# Designing a nanobody against a VOC family protein

The target is a VOC family protein from Verrucomicrobiae.

Target sequence: MSPRPNLTVLRCTDIDVSAAFYRLLGLEFENHRHGTGPDHYAASDRTWTFELYPASAKFPVSQSTRIGFAVDSCDEIAERLQAAGFSLDADPADSPWGRRAVAIDPDGHRVELSSVIST

Starting nanobody, numbered sequentially along the chain: EVQLVESGGGLVQAGGSLRLSCAASGSGVSTSVMGWYRQAPGKQRVVVASITHSGRTYYSNSVKGRFTISRDNAKNTVYLQMNSLKPEDTAVYYCWLFLYTGEEYWGQGTQVTVSS

The two are predicted to dock like this:
Amino acid sequence: MSPRPNLTVLRCTDIDVSAAFYRLLGLEFENHRHGTGPDHYAASDRTWTFELYPASAKFPVSQSTRIGFAVDSCDEIAERLQAAGFSLDADPADSPWGRRAVAIDPDGHRVELSSVIST
Amino acid sequence: EVQLVESGGGLVQAGGSLRLSCAASGSGVSTSVMGWYRQAPGKQRVVVASITHSGRTYYSNSVKGRFTISRDNAKNTVYLQMNSLKPEDTAVYYCWLFLYTGEEYWGQGTQVTVSS
Repeated sequence: MSPRPNLTVLRCTDIDVSAAFYRLLGLEFENHRHGTGPDHYAASDRTWTFELYPASAKFPVSQSTRIGFAVDSCDEIAERLQAAGFSLDADPADSPWGRRAVAIDPDGHRVELSSVIST
Repeated sequence: EVQLVESGGGLVQAGGSLRLSCAASGSGVSTSVMGWYRQAPGKQRVVVASITHSGRTYYSNSVKGRFTISRDNAKNTVYLQMNSLKPEDTAVYYCWLFLYTGEEYWGQGTQVTVSS
């Protein structure tokens, strides 16, 4: 069996603000805590877990991170993000890989949004 | 838990002006994003403008330069000054509030009708 990605963890300056950003993409988070570790948010499906952990001196915000999400409409999500006060790095446009936009999460992570090109 | 009370709609001739207002009350509203969406007959509800508690604004391309959003944080009230109105601005305008917990709240809607 070939390996597949099943966990992504982001370190965040403020996990509540990051969770609000990713909820606008359509993710549903649960607040978790493991033992004496920090509170964090987790969004899961059968094959993948996406987690938001607080940053610290030991575990700082990652640099140059890009993460991608396939969404129903990157145009609608990009506008929802902008209306909620978040920024885009690239406006929605057609590309060889479909309709594509790039958002900037609260910590500067590039978040690529892709959807089917509308006819 | 969050309540939005909007006012200011009506009928106006093309080229005219209207001012909408929306007062918010409830938990978390002081750090919210507030704004306006609109829905024309047979169309989807779309963003018009928004403003963060720190005063950063967003405008849709169709209203840039004609509409101005502002906010009175002491009253948790948002205002939309609509100038140079066009018939295509005719819609039901909804006050919108976004909490960084991810919750969205909507007003009842107010009709704006721009006659030619």

Every structure and outcome here is a computed prediction, and none rests on a measurement.

The first variant makes the substitution S50D in CDR2, and predicted affinity falls sharply. In the starting design, which is the initial baseline, Ser50 rests against the target's helical Ala83 and hydrogen bonds to its backbone. With aspartate, the complex cannot be modelled reliably. A negative charge is probably hard to accommodate so close to a nonpolar residue.

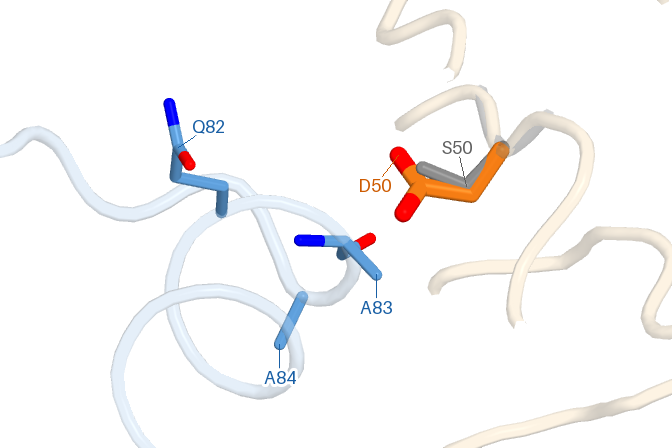
S50D overlaid on the baseline pose near target Gln82, Ala83 and Ala84, with the old side chain gray, the new one orange and target residues blue. These views use one predicted model apiece and draw its polar contacts as dashes; the text counts only contacts that most of the models share.

Y58D+G102E, spanning CDR2 and CDR3, is far inferior by the score. The binder's Tyr58 hydrogen bonds to target Glu79 and lies against Glu79, Gln82 and Ala83, while Gly102 only grazes target Ala20 and Arg23. The variant has no dependable docking position. Trading a ring for an acid beside Glu79 is a plausible cause, though the two substitutions cannot be separated.

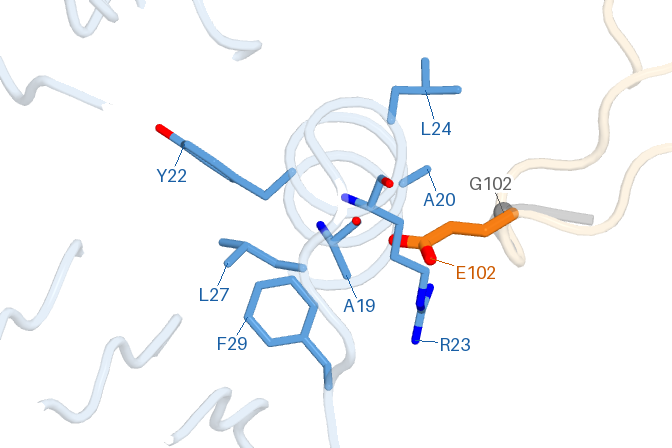
G102E overlaid on the baseline pose, with target residues including Ala20, Arg23 and Leu24.

With E104D in CDR3, predicted affinity is essentially unchanged. Neither acid makes a lasting contact with the target here, so shortening the side chain seems to matter little. Glu104 stays.

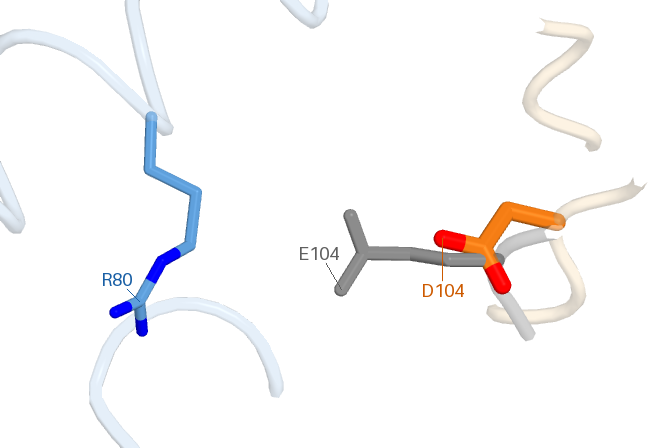
E104D beside target Arg80.

F98Y, also in CDR3, comes out about level with the baseline. The binder's Phe98 sits against target Ala20, Leu24 and Ala84, a nonpolar patch spanning two helices. Tyrosine keeps the Leu24 and Ala84 contacts and hydrogen bonds to the backbone of Ala20. The new bond brings no evident gain, and phenylalanine is retained.

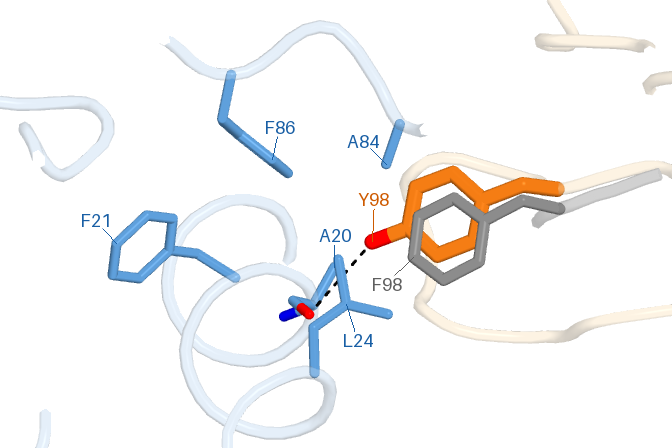
F98Y among target Ala20, Phe21, Leu24, Ala84 and Phe86.

For V33Y+S50L, predicted affinity is much lower. Val33 in CDR1 touches target Ala84, next to where the binder's Ser50 meets Ala83. No trustworthy pose emerges once both are enlarged. Crowding is a likely explanation, and leucine also lacks serine's hydrogen-bonding hydroxyl, but either substitution could be responsible.

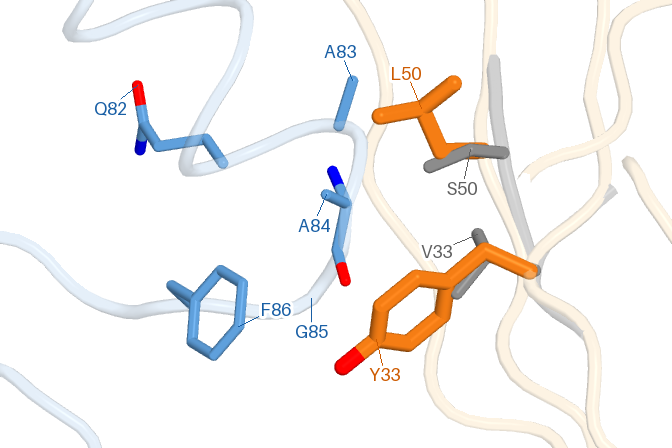
V33Y+S50L overlaid on the baseline pose along target residues Gln82 to Phe86.

Y100V changes CDR3, and predicted affinity rises. Tyr100 hydrogen bonds to the backbone of target Ala84 and leans on Phe86, whereas valine only brushes target Asp16, Val17 and Ala20. Elsewhere, the binder's framework Val47 gains contact with target Ala83. The smaller residue may let the nanobody settle differently, although the contacts do not fully explain the gain. This variant becomes the baseline.

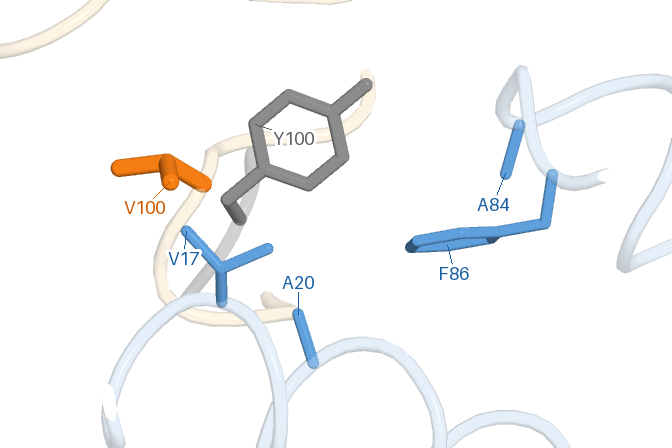
Y100V with target Val17, Ala20, Ala84 and Phe86.

V33I is inferior to this baseline by the score. Isoleucine touches target Ala84 just as valine does, but the binder's Tyr58 loses its packing against target Glu79. One extra carbon in CDR1 may be enough to nudge the neighboring CDR2 out of place.

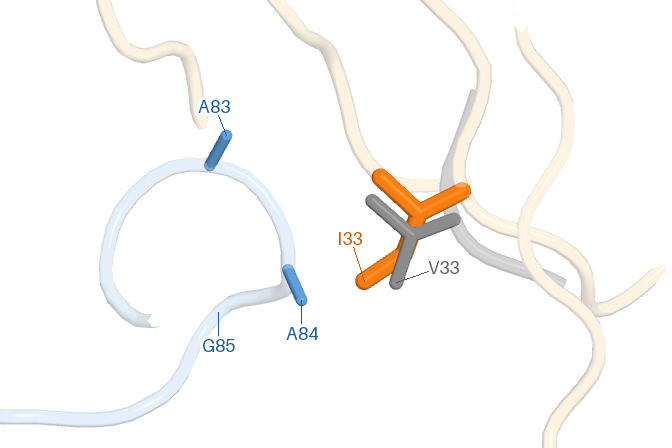
V33I beside target Ala83, Ala84 and Gly85.

With R56E+E103R, predicted affinity is higher. In CDR2, Glu56 gives up the hydrogen bond that arginine makes to the backbone of target Gly85. In CDR3, position 103 has no persistent target contact before or after. The contacts therefore leave the improvement unexplained, and neither substitution can take sole credit. Both enter the baseline.

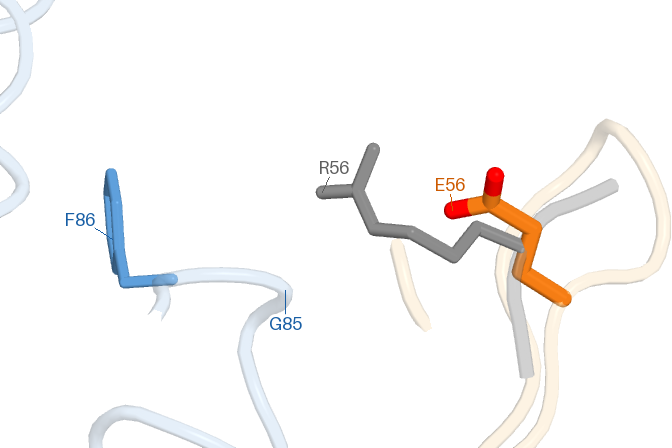
R56E near target Gly85 and Phe86.

Next comes T101Q in CDR3, and predicted affinity rises steeply. Thr101 uses its backbone to hydrogen bond to target Arg23. Glutamine instead bonds to Asp14 in a target loop and lies along Asp16 and Val17. Its binder neighbors also adjust: Val100 settles onto target Val17, and the Gly102 backbone takes over the Arg23 bond.

The long, neutral amide appears to anchor CDR3 across more of the surface, outweighing any repulsion from the binder's Arg103, now close to the similarly charged target Arg23. T101Q is carried forward.

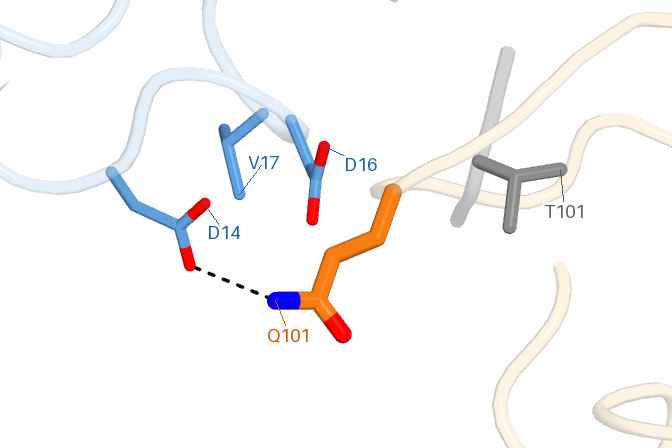
T101Q with target Asp14, Asp16 and Val17.

Q101N shortens that side chain by one carbon, and predicted affinity falls. Asparagine loses the contacts with target Asp14, Asp16 and Val17 and bonds through its backbone to Arg23, as threonine does. The contacts just gained by binder residues 100, 102 and 103 disappear too. Since both residues carry an amide, reach is probably what distinguishes them.

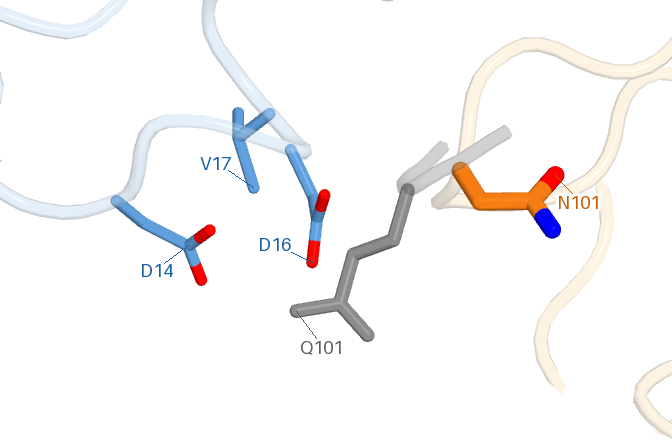
Q101N with target Asp14, Asp16 and Val17.

The CDR3 pair V100I+G102A gives lower predicted affinity. Ile100 keeps the contact with target Val17 and adds Phe86, while Ala102 preserves the backbone bond to target Arg23. No lost contact accounts for the result. Extra bulk or the loss of glycine's flexibility might strain the loop.

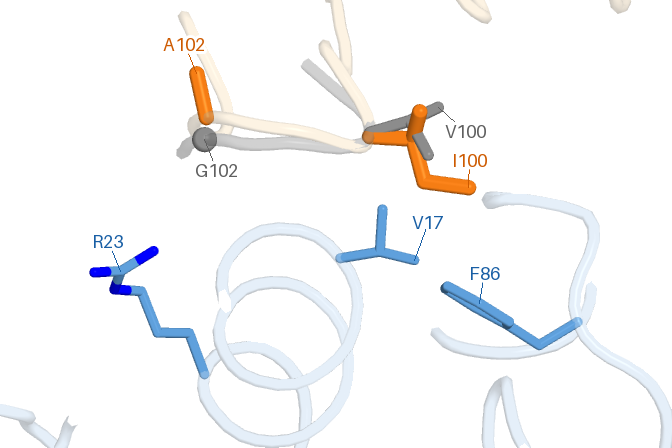
V100I+G102A near target Val17, Arg23 and Phe86.

S32A in CDR1 leaves predicted affinity about where it is. Neither serine nor alanine engages the target consistently, which suggests that this hydroxyl is dispensable. The baseline keeps Ser32.

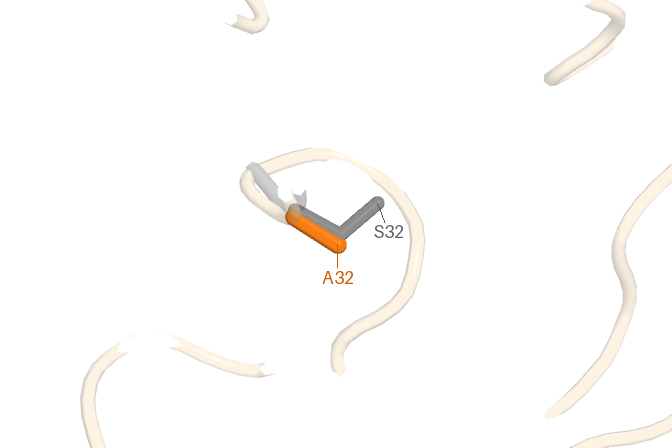
S32A, with no target residue near enough to be drawn.

V33L+V100I proves far inferior by the score. Leu33 still meets target Ala84, and Ile100 again adds target Phe86 to its Val17 contact. The contacts alone give no reason for so large a drop, and this pair cannot show how much each substitution contributes.

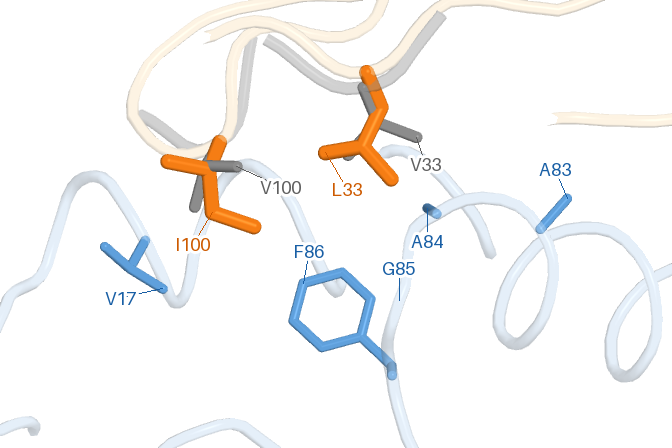
V33L+V100I with target Val17 and residues Ala83 to Phe86.

When W96P is introduced at the base of CDR3, predicted affinity falls a long way. Trp96 covers target Ala83 and Ala84, and the proline variant cannot be placed on the target with confidence. Proline removes a broad nonpolar surface and may also distort the backbone that supports the loop.

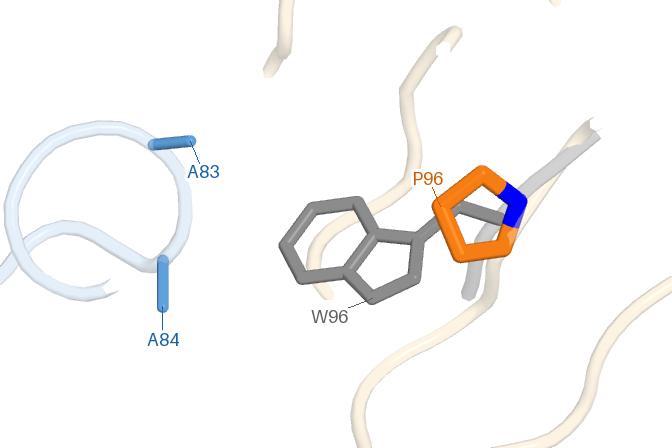
W96P overlaid on the baseline pose beside target Ala83 and Ala84.

F98V yields a much lower predicted affinity. In the current baseline, the binder's Phe98 touches target Ala20, Leu24, Ala84 and Phe86. With valine, no reliable binding arrangement is found, probably because such a short side chain cannot span the patch.

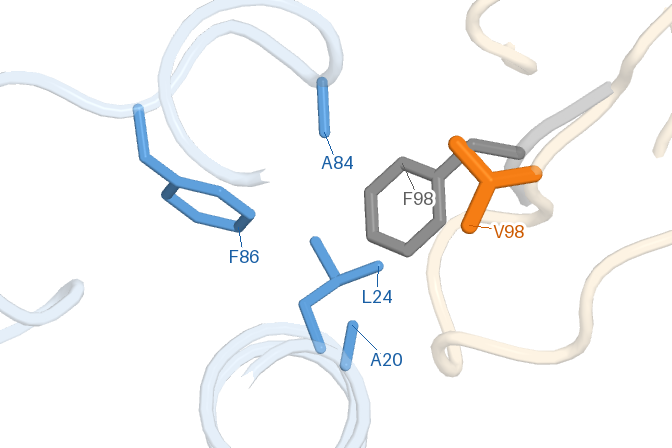
F98V among target Ala20, Leu24, Ala84 and Phe86.

F98L at the same position is inferior by the score. Of the ring's partners on the target, leucine retains only Ala84. The binder's Val100 and Gln101 also lose their packing on target Val17, and Gln101 exchanges its Asp14 bond for a backbone bond to Arg23. Together with the tyrosine and valine results, this suggests that an aromatic ring both fills the patch and positions CDR3.

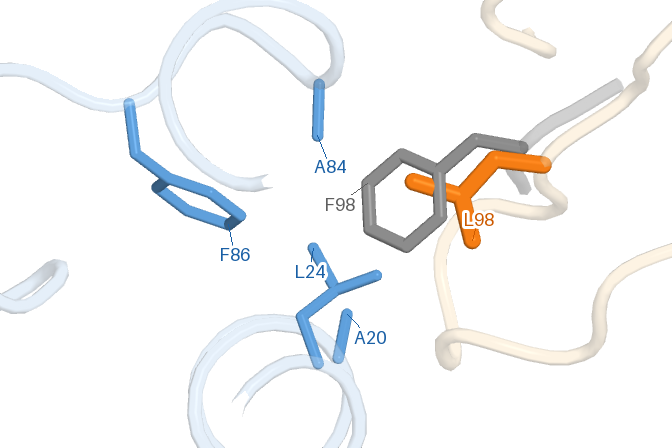
F98L among target Ala20, Leu24, Ala84 and Phe86.

With S50W in CDR2, predicted affinity falls heavily. The small serine that hydrogen bonds to the backbone of target Ala83 gives way to the largest side chain, and the modelled pose becomes uncertain. There is probably too little room against the helix.

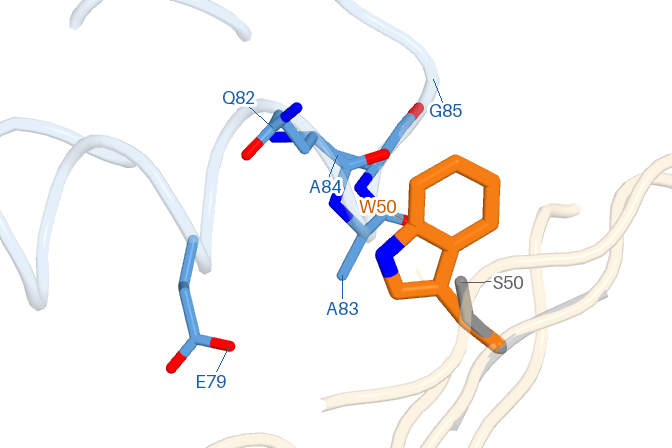
S50W overlaid on the baseline pose near target Glu79 and residues Gln82 to Gly85.

V33L on its own is far inferior by the score. Both valine and leucine touch target Ala84, so the likely difference is shape, with leucine longer and branched farther from the backbone. This substitution is enough to produce a large loss like that of V33L+V100I.

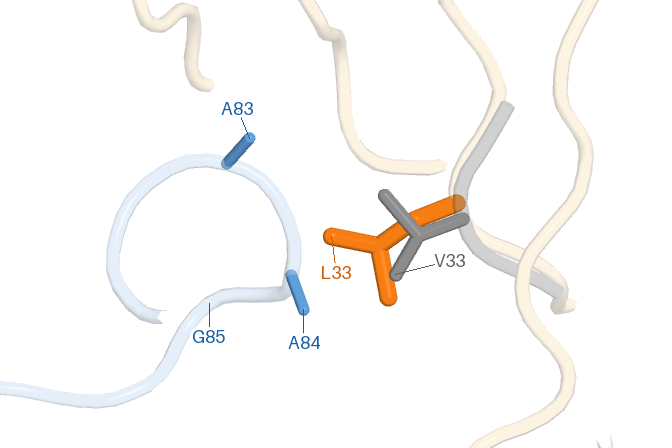
V33L beside target Ala83, Ala84 and Gly85.

For V33T+V100Y, predicted affinity holds roughly steady. Thr33, similar in size to valine, keeps the contact with target Ala84 and adds a hydrogen bond to its backbone. Tyr100 leans on target Phe86 in place of Val17. The two effects may offset each other or may both be small, and neither substitution is kept.

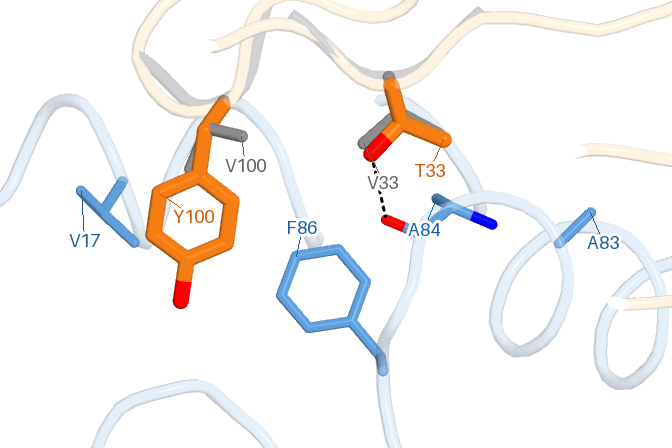
V33T+V100Y with target Val17, Ala83, Ala84 and Phe86.

The best design overall carries R56E+Y100V+T101Q+E103R, and its predicted affinity is far higher than that of the starting nanobody.

Final sequence: EVQLVESGGGLVQAGGSLRLSCAASGSGVSTSVMGWYRQAPGKQRVVVASITHSGETYYSNSVKGRFTISRDNAKNTVYLQMNSLKPEDTAVYYCWLFLVQGREYWGQGTQVTVSS

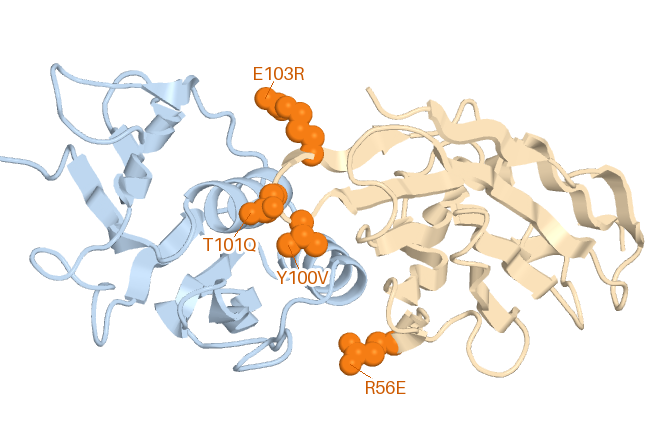
The whole final complex, with the target pale blue, the binder pale orange and the side chains of R56E+Y100V+T101Q+E103R as orange spheres.

The predictions favor a binder that fits closely around the target helix bearing Ala83 and Ala84. On the binder, that means a compact valine at position 33, a small hydrogen-bonding serine at 50, and aromatic rings at 58 and 96, with Tyr58 also bonding to target Glu79. Position 98 does best with phenylalanine or tyrosine, which can bridge to the helix carrying target Ala20 and Leu24. In the confidently modelled final complex, framework Tyr37 and Val47 add contacts with target Arg80, and the binder's Glu104 forms a salt bridge to it.

Along the rest of CDR3, the favored arrangement is Val100 against target Val17, a glutamine at 101 long enough to reach target Asp14, and Gly102 offering its backbone to target Arg23. Glu56 and Arg103 are favored as a pair, for reasons that remain unclear. The predictions argue against anything larger than valine at 33, negative charge or bulk at 50, proline at 96, smaller aliphatic residues at 98 and a shorter side chain at 101.